A phenylalanine on a helix of our target has several binder side chains gathered around it, so let's start there. The target is the ribosomal silencing factor RsfS from Chloroflexota, possibly just one domain of it, and the binder is a nanobody of 120 residues.

Here is the target: MNKLENSNSLDLSRRIVDIASDQKADDILLLDVRSQIYYTDFLVFFSMDTDRQINAVVRDIESQLKANGNTLYTKEGLAENGWVVMDFFDVIVHIFKPEVREIYQLEKFFEFGTELVRMI

And here is the starting binder: QVQLQESGGGLVQAGGSLRLSCAASGSTSSILYTGWYRQAPGKEREQVAGISDDGVTNYADSVKGRFTISRDNDTVYLQMNSLKPEDTAVYYCAALVPVGRSLAFPIPYWGQGTQVTVSS

Predicted starting complex, target first:
């Protein structure tokens, strides 16, 4: 993967944050993890309360980013299980129901990452 | 699935050393990142050190120069030198393991913890 292409991934991650915020997501976190792991550059975390809300925000993110030429590589997990992951290569989005987020505490794994955005 | 077993904790005098071990079993070839975390009573869990599958290491400022993380096959070690009473905590190892078609869906697996007590 060409790292020069990765410089545009910050803009992509900020766009995803904006979409999540517009959809009333809770606890939005954007981390720069390039100093800690190799498989991606940025992580976006946010919480949604219901299956319907998760499915709606997933559809909205995918649709808006595809219209801007950003193709989803994979989507994994199920809204009914409370954790969905969207992989855009250099940006990975983690969408949780709050109770599942508390169980896994995945963002605590990335304490050495740099917090770029935190929205309650 | 991955299972993690910590060992090497115990009581040690200030200025002493301990070596913690985190033995991984199960589907260990896919581990992306292993970290050591600690939690003192009444404190939040904090990351102390981590090592990626490509060997890049990170340390909290509070332990730099005193602690060394390393990996030998399926075992990750934390060598702790010049121990201080403020290092007293339960130490946990944890690993990120992908469970989908991409590296983007990491499941964190946590060990049970090992107590380190540093007496003055």

We number sequentially along each chain, without an antibody scheme. Every structure and every effect on binding today comes from computation, with no experiment behind it.

That phenylalanine is the target's F109, and the binder meets it with Y37, A94, L96, P108 and W110. Elsewhere, the binder's CDR1 and CDR2 face a target loop running from R34 to Y39, while CDR3 stretches across strands bearing E76, W83 and V85. Each step is made on the running best and compared with it.

If we introduce V56R in CDR2 and G100R in CDR3, what we see is tighter predicted binding. The valine had no lasting contact, whereas R56 hydrogen-bonds to the backbone of the target's R34 and I37 and lies against Q36 and Y38. R100 finds no steady partner here, and its neighbours lose hydrogen bonds to the target's E76 and D87. R56 looks the likelier contributor, since arginine suits exposed backbone carbonyls, but the swaps come together. We carry both forward.

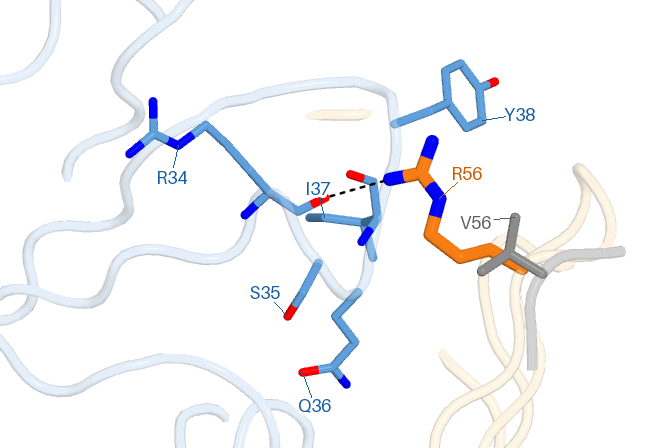
V56R beside the target's R34 to Y38, with the old side chain gray, the new one orange and target residues blue. The close-ups each come from a single predicted structure, whose polar contacts are dashed; the description keeps to bonds found in a majority of the models.

Predicted binding after Y33P, in CDR1, is worse than that of the running best. The tyrosine rested against the target's Q36 and hydrogen-bonded to it. Proline holds on to nothing, and the binder's R56 also loses touch with Q36. The small ring probably lacks the reach, so we keep tyrosine.

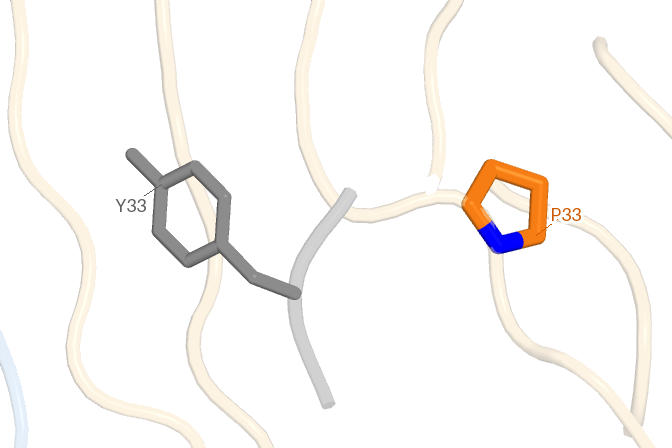
Y33P, with the old binder laid onto the new pose and no target residue near enough to draw.

Bottom line on D53S in CDR2 with L96Y in CDR3: much poorer predicted binding. The aspartate hydrogen-bonded to the target's Y38, which serine only grazes. Y96 touches the target's F109 and F110 just as leucine did, but brings bulk and a hydroxyl into oily surroundings. Either swap could be responsible, and we take neither.

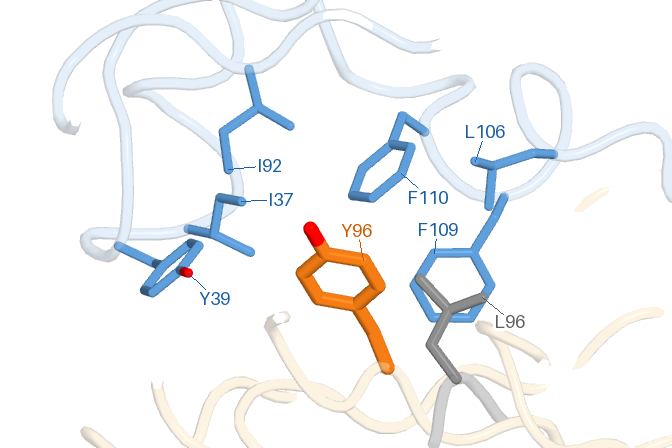
L96Y among the target's I37, Y39, I92, L106, F109 and F110.

The A94D change, at the base of CDR3, badly hurts predicted binding. Both alanine and aspartate sit against the target's F109, so the contacts hardly differ. The likely cost is chemical: a carboxylate pressed against an aromatic ring gives up water and gets no hydrogen bond in return. Alanine stays.

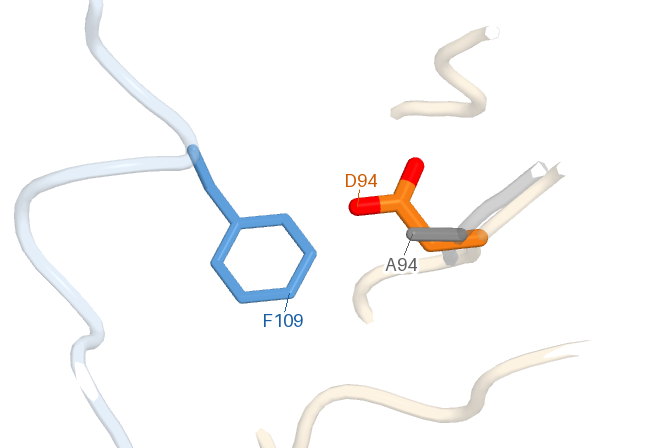
A94D next to the target's F109.

Now R56K with L96F, and the predicted direction for binding is downward. Lysine keeps the hydrogen bond to the backbone of the target's R34 but loses the one to I37, along with the contact with Y38. F96 adds the target's L106 to F109 and F110. Lysine may bridge the loop less well than arginine's broad head, or the ring may crowd its neighbours. We drop both.

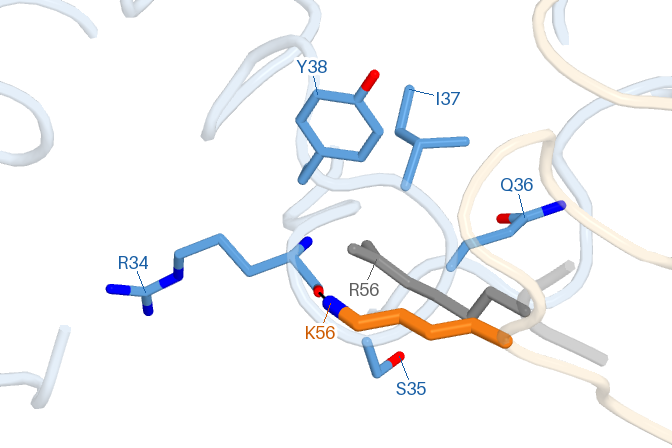
R56K along the target's loop from R34 to Y38.

If we introduce Y33L in CDR1, the model gives us tighter binding. The binder gives up tyrosine's hydrogen bond to the target's Q36, and leucine settles against I37 and F110 instead. Covering those hydrophobic side chains is apparently worth more than the polar contact. This becomes the running best.

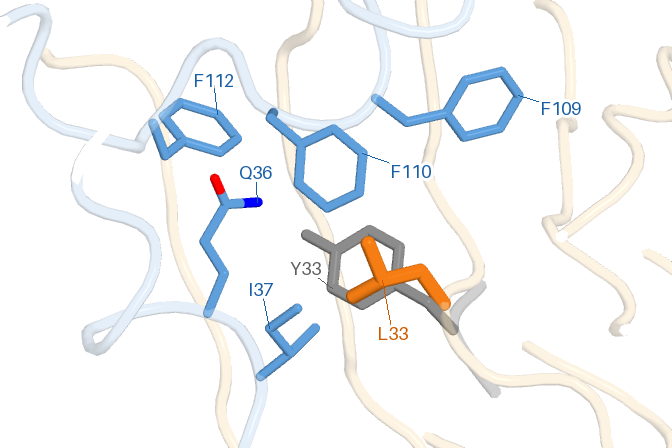
Y33L with the target's Q36, I37, F109, F110 and F112.

With S52D in CDR2, predicted binding falls below that of the running best. Serine only brushed the target's Q36, and aspartate does little more with Q36 and Y38. Notice the neighbours, though: the binder's L33 loses I37 and F110, and R56 loses its hydrogen bond to R34. A larger, charged group seems to unsettle them, so serine stays.

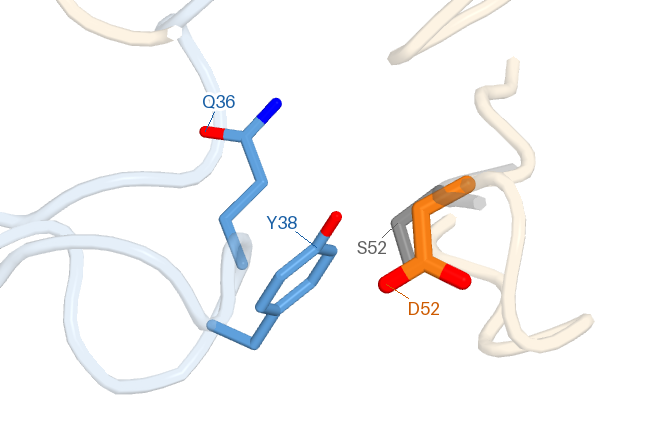
S52D near the target's Q36 and Y38.

The bottom line on L103S, in CDR3, is improved predicted binding. Leucine leaned on the target's Y39, while serine hydrogen-bonds to E76, a hydroxyl being a natural partner for a carboxylate. The binder also gains contacts from L33 to F109 and from S52 to I37, and its P106 takes over from I107 against W83. The benefit may therefore include a better seating overall. We carry it forward.

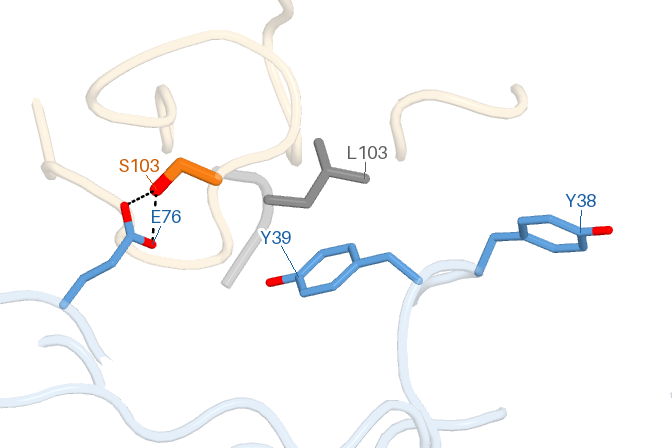
L103S with the target's Y38, Y39 and E76.

The F105V change in CDR3 is about neutral for predicted binding. Phenylalanine covered the target's E76, G77, W83 and V85, and valine retains just W83 and V85. Perhaps that hydrophobic pair supplies most of what this position earns. With nothing gained, we keep phenylalanine.

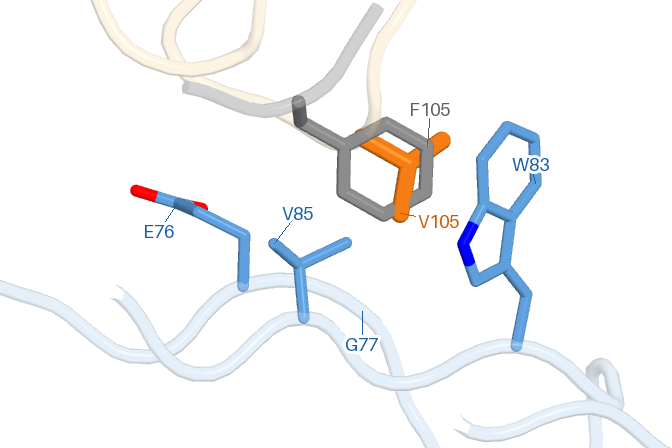
F105V over the target's E76, G77, W83 and V85.

For P106F, next along CDR3, predicted binding moves neither up nor down to speak of. Proline nestled against the target's W83, H94 and L106. Phenylalanine goes to Y39 instead, and the binder's S102 and S103 gain backbone hydrogen bonds to that same tyrosine. One set of contacts seems to pay for the other, and proline stays.

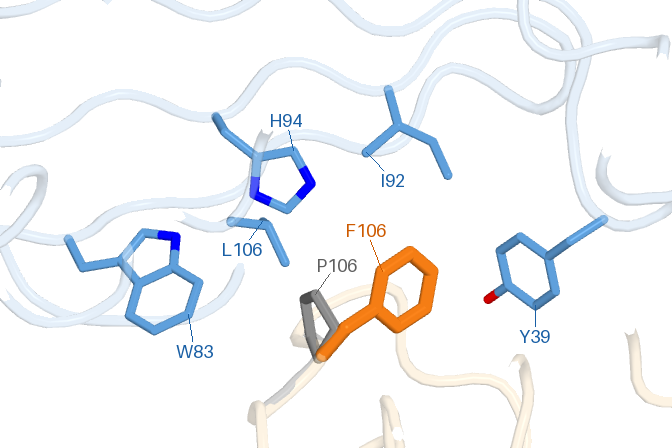
P106F with the target's Y39, W83, I92, H94 and L106.

If we introduce S52Y in CDR2, we see much looser predicted binding. Serine by now touches the target's I37, and tyrosine touches both I37 and Q36, but the binder's L33 comes away from F110. The ring may be taking room that leucine needs, although the contacts only partly explain so large a drop. We leave it behind.

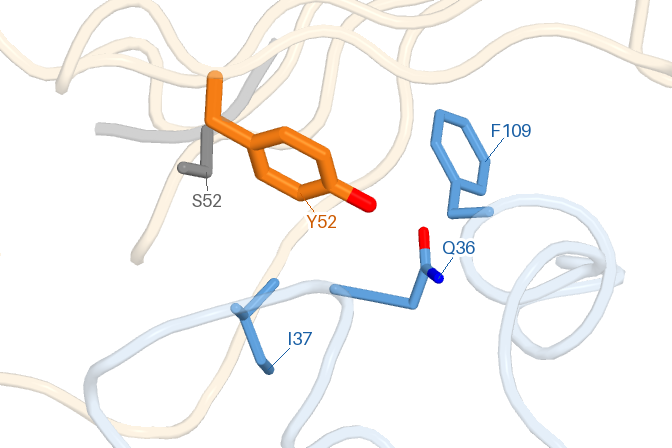
S52Y beside the target's Q36, I37 and F109.

Predicted binding after Y59Q, in CDR2, is on par with that of the running best. Either side chain merely skims the target's F112, and nothing else moves in or out of contact. This position is probably too peripheral to matter much, and we keep tyrosine.

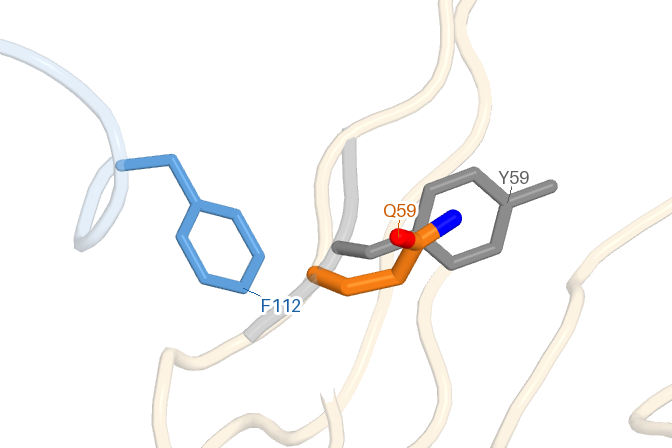
Y59Q near the target's F112.

Bottom line on N58F, also in CDR2: poorer predicted binding. Asparagine lay against the target's F112, and phenylalanine adds S35 and Q36. Meanwhile the binder's L33 loses F110, S52 loses I37, and R56 trades contact with Q36 for I37. The wider footprint seems to come at the expense of better-placed neighbours. Asparagine stays.

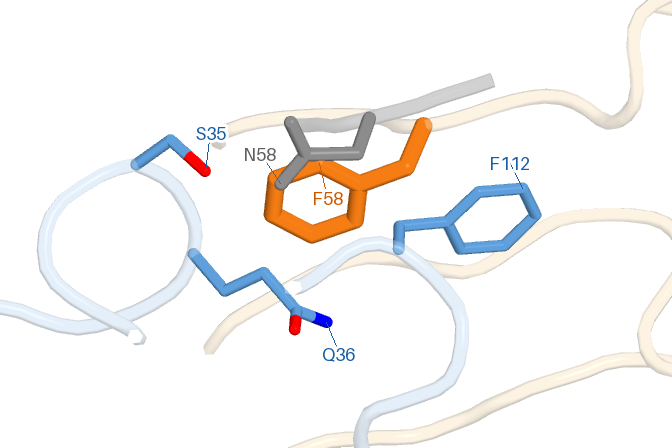
N58F against the target's S35, Q36 and F112.

Changing R56T and L96W together severely hurts predicted binding. The binder adopts a different pose. T56 has none of arginine's backbone hydrogen bonds and ends up by the target's F112, while W96 leaves F109 and F110, keeps L106 and picks up W83 and Y104. We may have removed an anchor, overfilled a hollow, or both. Neither swap goes forward.

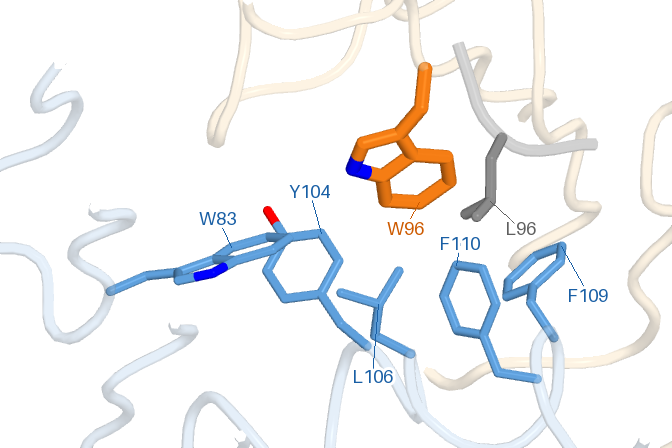
L96W with the target's W83, Y104, L106, F109 and F110.

Next is L33Y, restoring the original CDR1 residue, and the predicted direction for binding is downward. Tyrosine regains its hydrogen bond to the target's Q36 and still touches I37, but gives up F109 and F110. The binder's framework Y37 also lets go of K108. This supports our reading that the position does best filling the hydrophobic patch, and we keep leucine.

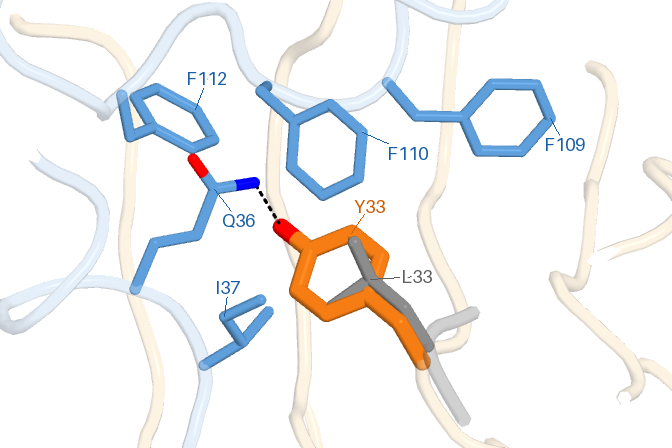
L33Y with the target's Q36, I37, F109, F110 and F112.

If we introduce S52I in CDR2, the prediction is far looser binding. The pose shifts, and isoleucine meets the target's F109 and F112 where serine met I37. The binder's framework Y37 and Q47 lose their hydrogen bonds to K108 and E111. Charged, aromatic and branched replacements have all fared worse here, which suggests space is the constraint. We keep serine.

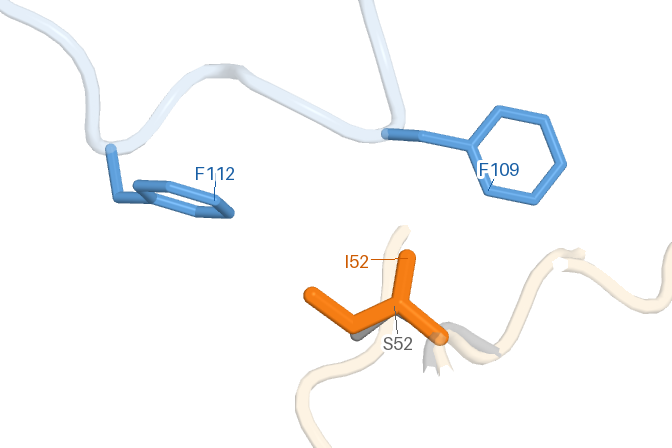
S52I by the target's F109 and F112, with the old binder laid onto the new pose.

Predicted binding after L33M in CDR1 and S103D in CDR3 is far worse than that of the running best. Methionine makes only glancing contact with the target's I37, F109 and F110, where leucine sat firmly. Aspartate loses serine's hydrogen bond to E76 and turns to Y39, and the binder's R100 loses a salt bridge it had formed with E76. Looser packing and repulsion between acids are both plausible, and we can't separate them. Both swaps are dropped.

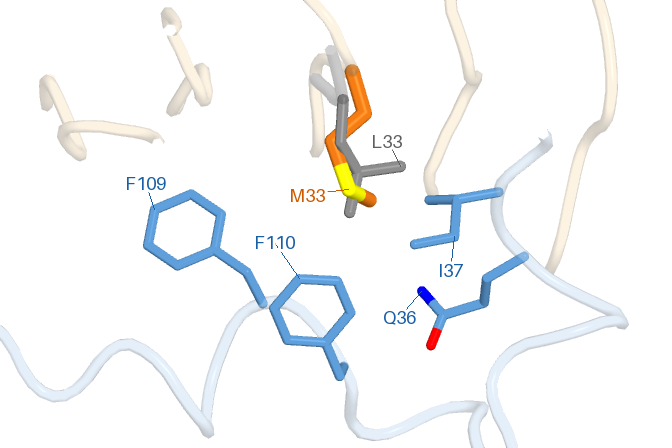
L33M with the target's Q36, I37, F109 and F110.

Our best design, then, carries Y33L, V56R, G100R and L103S. It is predicted to bind far better than the start, with a confidently modelled interface.

Here is its sequence: QVQLQESGGGLVQAGGSLRLSCAASGSTSSILLTGWYRQAPGKEREQVAGISDDGRTNYADSVKGRFTISRDNDTVYLQMNSLKPEDTAVYYCAALVPVRRSSAFPIPYWGQGTQVTVSS

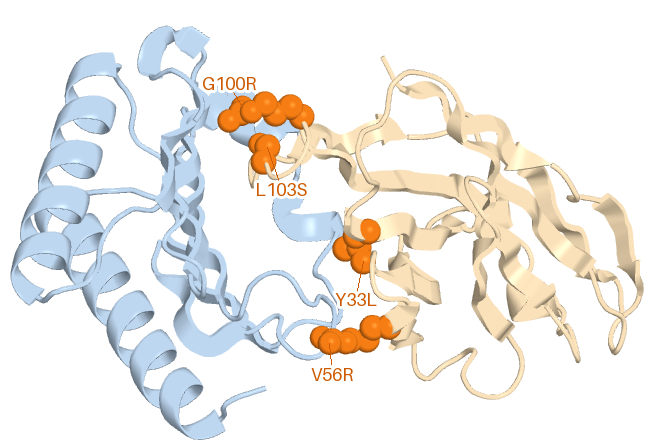
The final complex, with the target pale blue, the binder pale orange and side chains that differ from the start as orange spheres.

So what does this target want? The predictions favor compact hydrophobic side chains around its F109 and F110: leucine at binder position 33, which also reaches I37, alanine at 94, and leucine at 96. Aspartate at 94 is one to avoid. Aromatics at 96 appear only in losing designs, though always alongside another swap. The binder's P108 and W110 complete this patch, and framework Y37 and Q47 add hydrogen bonds to the target's K108 and E111, all four untested by swaps.

At the polar edges, the predictions favor arginine at binder position 56, reaching the backbone of the target's R34 and I37, and serine at 103 facing E76, with R100 as a possible helper. The arginines were never tested alone. Binder positions 59, 105 and 106 each tolerate the one alternative tried.

Finally, the predictions favor keeping binder position 52 small and neutral, and keeping asparagine over a bulky ring at 58. Avoid swaps that pick up contacts of their own while pulling the binder's L33 off the target's hydrophobic patch.